The target is a transcriptional regulator from Pseudoclavibacter, possibly a single domain of it: MTTATTSRLEVMNRLGRAMADPSRSRILMRLLDGPDYPARLASDLGLTRQNVSNHLTCLRDCGIVVGTPEGRQTRYEIADPHLTQSLTTLVGVVLAVDEAAPCQDTSCPVPGCCEPGS

The starting binder was an antibody Fv: VH: QVQLQQSGAELVKPGASVKLSCKASGYLRVLYAMHWVKQRPGQGLEWIGEIIVVIGKANYNQIFEGKATLTVDKSSTTAYLQLSSLTSEDSAVYYCARADLLYEAMDYWGQGTSVTVSS VL: DIVMTQSPSSLTVTAGEKVTMTCKSSQSLTSSSDGENYLTWYQQIPGQPPKLLIYWGSTRASGVPDRFTGSGSGTDFTLTISSVQAEDLAVYYCQNYYTRVPTFGVGTKLELK

The two are predicted to dock like this:
């Protein structure tokens, strides 16, 4: 098996895009507990099995998770323990911003920060 | 599926300190916080703070900074609330409550510990 | 901190009646990222600890009867009990979770005749 090396900047950007989806973020947070299965994740997260499977396939294709066949199920886990440790530490991050205050620059391209009328 | 057992009632004198415990059992996730909530007789709920168990980080309501200290012993799954320099204003029931960090809702609550501060 | 204002402070009704209570926040609790409302309702029966009733504005917690309905968005939220039962005697608290500093309303006390 040949492993292609993705640049550090592309890794950062790919993780950012992957985590921008709330459902994928919830799946990743649950995988911090350890390996899990699409059916259990779907039940726990209130998502359909198809939705969870689609997100897990996306994460696997990005190299973020790995799947191991176990009979009729596939067991998924975060591929790199550095990512597990990093995501666990991210739980303690506080974004110190006054959400009640208007944004200074409403042209910010980051969704969810300064979007009008949402 | 999760149970929180709190320590027994405390009768203490003004100026003393007290340390309350909350033992968690059952299916616990990695990403959860233990919250502490104060309720004075006949009054509403007041959030004291939380401790994010996996990283041991406490966050406090500003009005309880200096009054409350939150700690956790991960090996025994027991969280602690220490209250210092007690006054009659600290007489209340203190609840622990677990929140899954994904939902941020306090889905399991302890039975409460009554603290009475009297001379 | 986000201020949570509940009204009315108390209600006295007859079993079987429909009950509506409101919770207003000092800022929007609706996330533009995911569209979810970061508003939670708790029920506290006298002498008991609070119990999770509704999270994300409208999602019932496990075991909560479907007579309980949470609704609203932005700054205005409503808890409705479609047909009040004797076991619904409690104080109902709303709580914001939009920021990582949760704040509670003062509660609405429901009493039955």
């Amino acid at each position: 098996m040949t492993t292609a090396t993705t640049s550090r900047l592309e890794v950062m950007n790919r993780l950012g895009r992957a985590m921008a989806d709330p459902s994928r973020s919830r799946i990743l947070m649950r995988l911090l507990d350890g390996p899990d299965y699409p059916a259990r994740l779907a039940s726990d997260l209130g998502l359909t099995r198809q939705n969870v499977s689609n997100h897990l396939t996306c994460l696997r294709d990005c190299g973020i998770v790995v799947g191991t066949p176990e009979g009729r199920q596939t067991r998924y886990e975060i591929a790199d323990p550095h990512l597990t440790q990093s995501l666990t530490t991210l739980v303690g991050v506080v974004l110190a911003v006054d959400e009640a205050a208007p944004c200074q620059d409403t042209s910010c391209p980051v969704p969810g920060c300064c979007e009008p009328g949402s | 599926q999760v149970q929180l057992q709190q320590s027994g009632a405390e009768l203490v004198k003004p100026g003393a300190s007290v340390k309350l415990s909350c033992k968690a059992s059952g299916y616990l996730r990695v990403l959860y916080a233990m919250h502490w909530v104060k309720q004075r007789p006949g009054q509403g709920l007041e959030w004291i703070g939380e401790i994010i168990v996996v990283i041991g980080k406490a966050n406090y309501n500003q009005i309880f900074e200096g009054k409350a200290t939150l700690t956790v012993d991960k090996s025994s799954t027991t969280a602690y609330l220490q209250l210092s320099s007690l006054t009659s204003e600290d007489s209340a029931v203190y609840y622990c409550a677990r929140a899954d960090l994904l939902y941020e809702a306090m889905d399991y609550w302890g039975q409460g510990t009554s603290v009475t501060v009297s001379s | 901190d986000i201020v949570m204002t509940q009204s009315p402070s108390s209600l006295t009704v007859t079993a079987g009646e429909k009950v509506t209570m409101t919770c207003k926040s000092s800022q929007s609790l609706t996330s533009s990222s995911d569209g979810e409302n970061y508003l939670t309702w708790y029920q506290q029966i006298p002498g008991q600890p609070p119990k999770l009733l509704i999270y994300w504005g409208s999602t019932r917690a496990s075991g909560v009867p479907d007579r309980f309905t949470g609704s609203g968005s932005g700054t205005d939220f409503t808890l409705t009990i479609s047909s009040v039962q004797a076991e619904d005697l409690a104080v109902y608290y709303c709580q914001n979770y939009y920021t990582r500093v949760p704040t509670f309303g003062v509660g609405t006390k429901l009493e039955l005749k």

The site was largely helical. One stretch mixed the charges of target R26, R30 and D33 with greasy M29 and L32, with D44 and L45 nearby. Another ran from target T88 through V91 and G92 into a loop. The heavy chain's loops made most of the contacts, while the light chain reached target P22, R26 and V93. Numbering is sequential along each chain, and residues not labelled heavy or light are the target's. All structures and outcomes here were computed rather than measured, so read every binding effect as a prediction.

## Heavy R29Y and L31I

Adding heavy R29Y and L31I to the starting design, the first template, made predicted binding far weaker. In CDR-H1, heavy R29 had formed salt bridges with D33 and D44, and heavy L31 had rested against M29, L32 and V91. Tyrosine cannot make those salt bridges, and isoleucine branches closer to the backbone than leucine. The variant could not be placed reliably, and either swap might have been responsible.

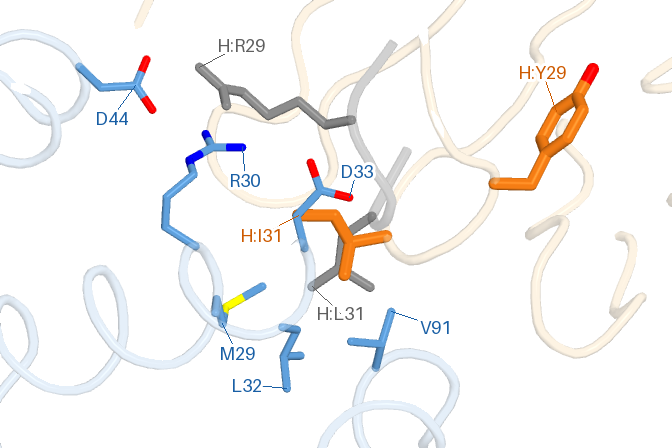
Heavy R29Y and L31I near target M29, R30, L32, D33, D44 and V91, with old side chains gray, new ones orange and target residues blue. Dashes in these pictures mark polar contacts in a single prediction; the text follows the consensus of the predictions, so the two can differ.

## Heavy V30T

When introduced into the template, heavy V30T had essentially no effect on predicted binding. The backbone hydrogen bond to D33 survived, and threonine traded valine's packing on that residue for another hydrogen bond. Elsewhere, heavy I55 met T88 while heavy L31 left V91. These exchanges apparently cancelled, and the swap was not kept.

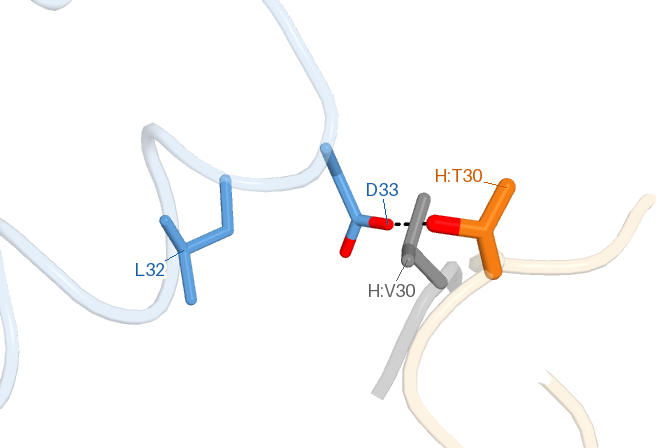
Heavy V30T beside target L32 and D33.

## Heavy R29I and L102N

Taken together, heavy R29I and L102N were expected to bind far less tightly than the template. No trustworthy complex emerged. The pair removed the heavy R29 salt bridges and put a polar amide in CDR-H3 where leucine had lain against R26, M29, R30 and L45. Either loss could plausibly have done the damage.

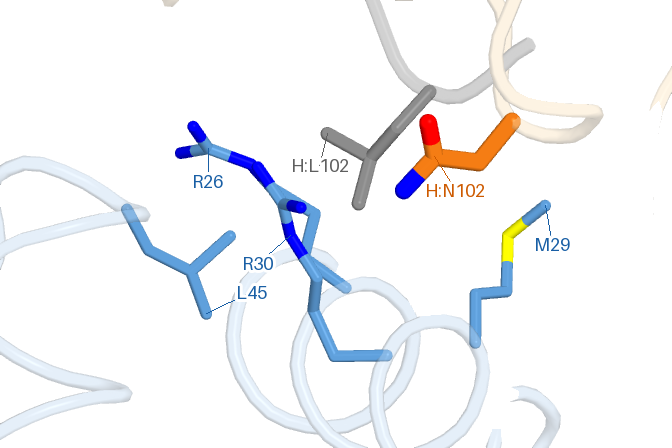
Heavy L102N among target R26, M29, R30 and L45.

## Heavy R29E

Heavy R29E gave a large loss in predicted affinity. The arginine had sat close to the like charge of R30, so an acid might have looked attractive. But glutamate would also face D33 and D44, turning attraction into repulsion. With no dependable model of the complex this remained an inference, though here the loss belonged to heavy position 29 alone.

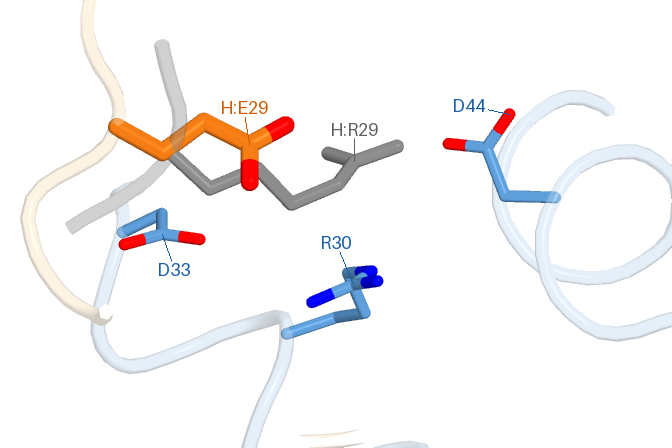
Heavy R29E with target R30, D33 and D44.

## Heavy L102I

With heavy L102I included, the binder was predicted to outbind the template. Isoleucine touched R26, M29, R30 and L45 just as leucine had, so the contacts did not explain the gain. Its shape may have better suited a surface built from nonpolar side chains and arginine stems. This variant became the template.

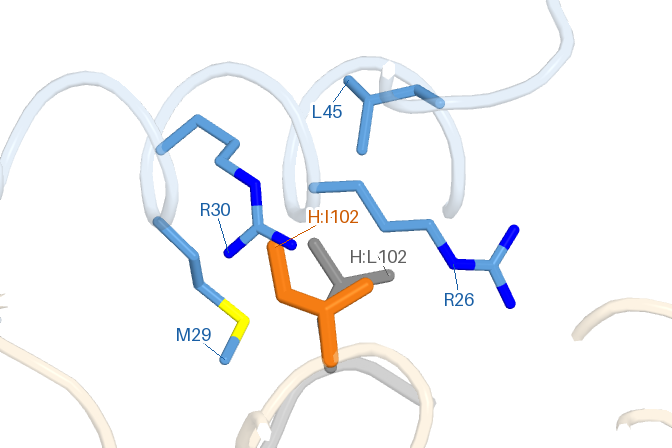
Heavy L102I against target R26, M29, R30 and L45.

## Heavy I55Y

After heavy I55Y, the binder showed a loss in computed affinity. In the template, this CDR-H2 isoleucine leaned on T88. Tyrosine instead lay against G92 and hydrogen-bonded to its backbone, while heavy L31 lost M29. The new bond apparently did not repay the lost packing, and the isoleucine stayed.

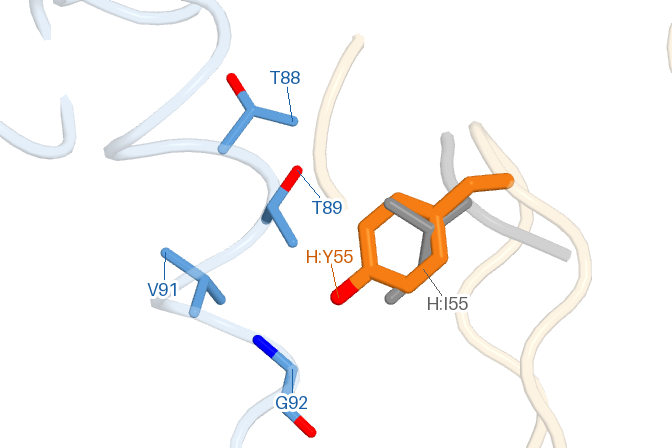
Heavy I55Y near target T88, T89, V91 and G92.

## Heavy D100R and light S33T

Adding heavy D100R and light S33T made modelled binding much weaker, with no convincing placement on the target. Heavy D100 had formed a salt bridge with R30, and arginine would set positive against positive. Light S33 had only grazed P22. The charge reversal was therefore the likelier cause, although it was never tested alone.

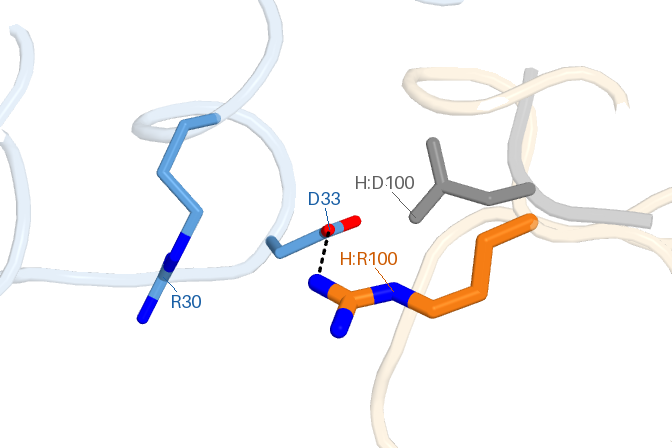
Heavy D100R with target R30 and D33.

## Heavy I55R and I102T

When introduced together, heavy I55R and I102T severely impaired predicted binding. The first put a long, charged side chain where isoleucine had met T88. The second kept the branching at heavy 102 but offered less nonpolar surface to R26, M29, R30 and L45. The complex was too uncertain to interpret, and the two effects could not be separated.

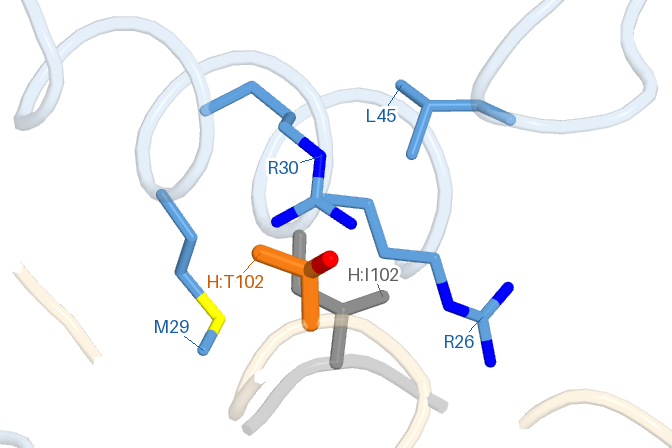
Heavy I102T, with the variant laid onto the earlier design's pose, near target R26, M29, R30 and L45.

## Heavy V30K and I55L

The variant with heavy V30K and I55L was expected to bind more tightly than the template. Lysine kept valine's backbone hydrogen bond and packing with D33, without a salt bridge, while leucine extended its contact from T88 to T89. Light S32 gained a hydrogen bond to E115 and light R100 settled against V94, though heavy R29 lost its bridge to D33 and heavy L31 left M29. Neither swap could be credited alone, and both passed into the new template.

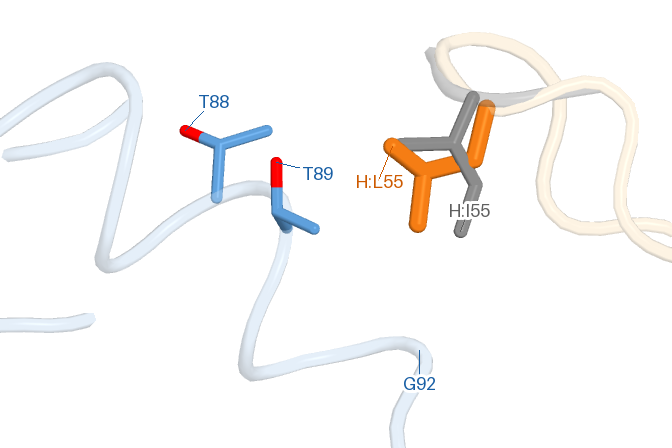
Heavy I55L beside target T88, T89 and G92.

## Heavy L31S and Y103K

Heavy L31S with Y103K gave a loss in predicted affinity. Serine kept a backbone hydrogen bond to D33 and added another bond there, but gave up leucine's packing on L32. Lysine found no lasting partner, whereas tyrosine had hydrogen-bonded to the D44 backbone. Heavy R29 regained D33, heavy I52 met V91 and heavy I102 met L45, yet this apparently did not make up for removing the leucine and the ring.

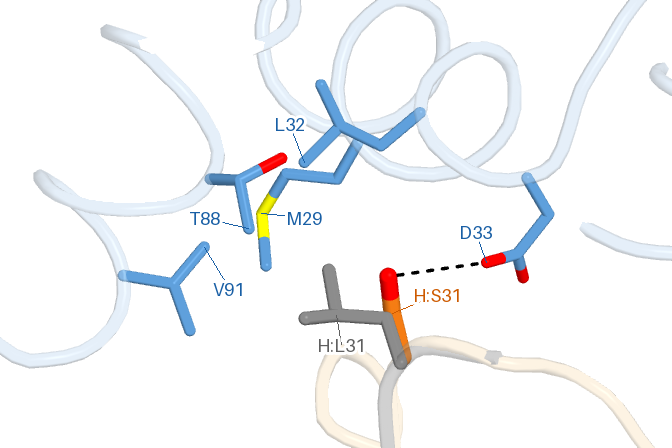
Heavy L31S near target M29, L32, D33, T88 and V91.

## Heavy L55H

With heavy L55H, the binder was predicted to underperform the template. Histidine stayed on T88 and hydrogen-bonded to its backbone, but lost T89. Heavy K57 also came off G92, although heavy R29 recovered its bridge to D33. As with tyrosine, a ring and a new hydrogen bond seemed a poor exchange for aliphatic packing here.

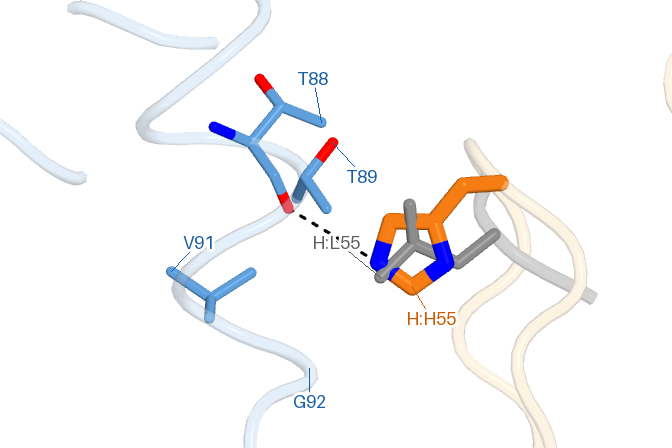
Heavy L55H near target T88, T89, V91 and G92.

## Heavy L101N

After heavy L101N, computed affinity fell below the template's. Both side chains only brushed M29 and V91, so direct contacts said little about why, though light R100 did lose V94. The leucine may have supported CDR-H3 or sheltered the neighbouring nonpolar surface, and it was retained.

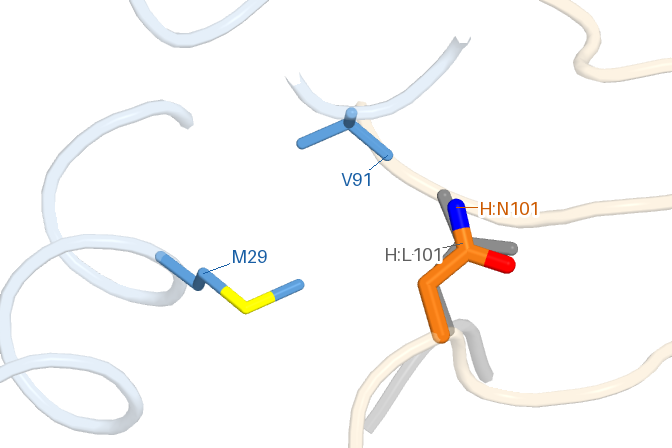
Heavy L101N beside target M29 and V91.

## Heavy Y103F and light Y98K

Adding heavy Y103F and light Y98K made predicted binding tighter. Without the hydroxyl, the heavy 103 ring gave up its hydrogen bond to the D44 backbone and lay against L45, a natural partner for phenylalanine. In CDR-L3, lysine formed a salt bridge with E115, where tyrosine had made no persistent contact. Either or both may have helped, and the pair was carried forward.

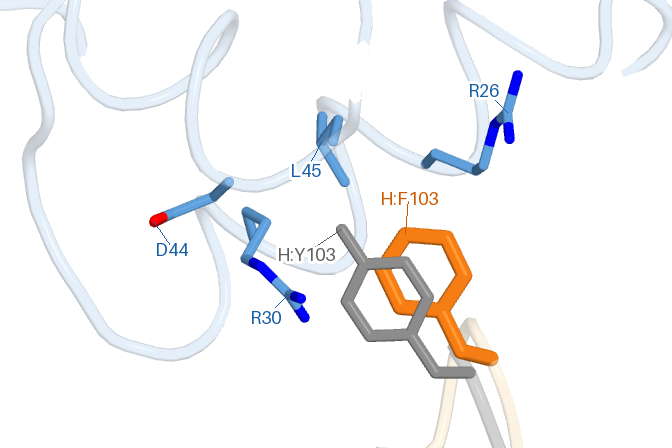
Heavy Y103F near target R26, R30, D44 and L45.

## Heavy I102D

When introduced into this template, heavy I102D sharply impaired modelled binding. Aspartate formed a salt bridge with R30 and still touched M29, and heavy L101 gained V91, but the contact with R26 was lost. Partly burying a carboxylate, close to the already acidic heavy D100, probably cost more than the bridge returned. The swap was dropped.

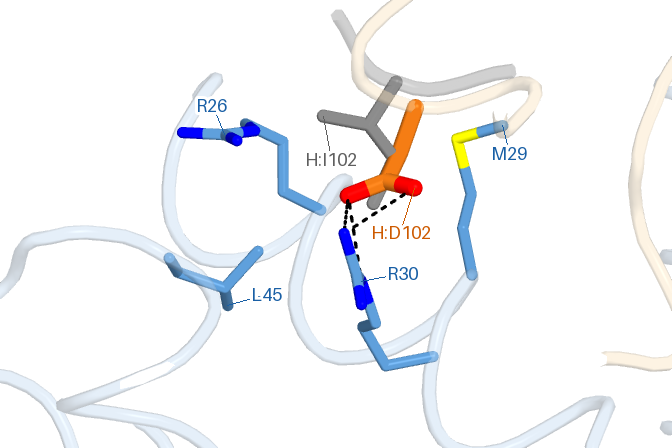
Heavy I102D among target R26, M29, R30 and L45.

## What this target wants

The best design carried heavy V30K, I55L, L102I and Y103F with light Y98K. It was predicted to bind far better than the start, with moderate confidence in its modelled interface.

Its sequence was: VH: QVQLQQSGAELVKPGASVKLSCKASGYLRKLYAMHWVKQRPGQGLEWIGEIIVVLGKANYNQIFEGKATLTVDKSSTTAYLQLSSLTSEDSAVYYCARADLIFEAMDYWGQGTSVTVSS VL: DIVMTQSPSSLTVTAGEKVTMTCKSSQSLTSSSDGENYLTWYQQIPGQPPKLLIYWGSTRASGVPDRFTGSGSGTDFTLTISSVQAEDLAVYYCQNYKTRVPTFGVGTKLELK

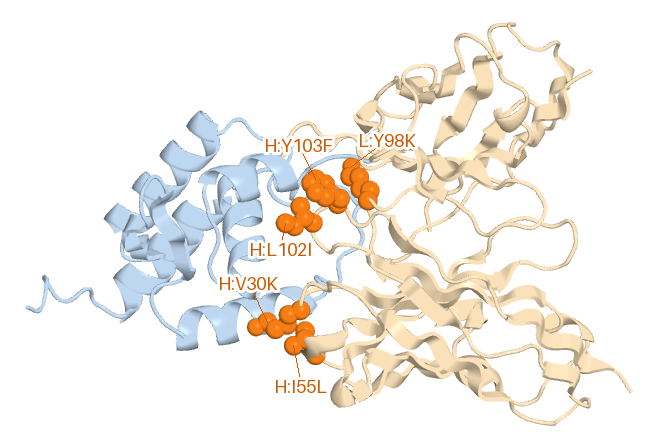
The final complex, with the target pale blue, the binder pale orange and side chains that differ from the start as orange spheres.

The predictions favored charge matching around the first helical stretch, with arginine at heavy 29 facing D44 and aspartate at heavy 100 facing R30. Heavy 30 held D33 through its backbone and tolerated varied side chains. At the light-chain edge, the best design met E115 with lysine at 98 and serine at 32.

Elsewhere they favored nonpolar side chains, most clearly isoleucine at heavy 102 against R26, M29 and R30, and leucine at heavy 101. Leucine at heavy 31 on L32 and V91, leucine at heavy 55 on T88 and phenylalanine at heavy 103 on L45 fitted the same picture, although some of that evidence came from paired swaps.

They argued against reversing the charge at heavy 29 or, less certainly, heavy 100, against rings at heavy 55, and against polar residues at heavy 101 and 102. A new hydrogen bond or salt bridge generally did not improve predicted binding when it came at the expense of nonpolar packing.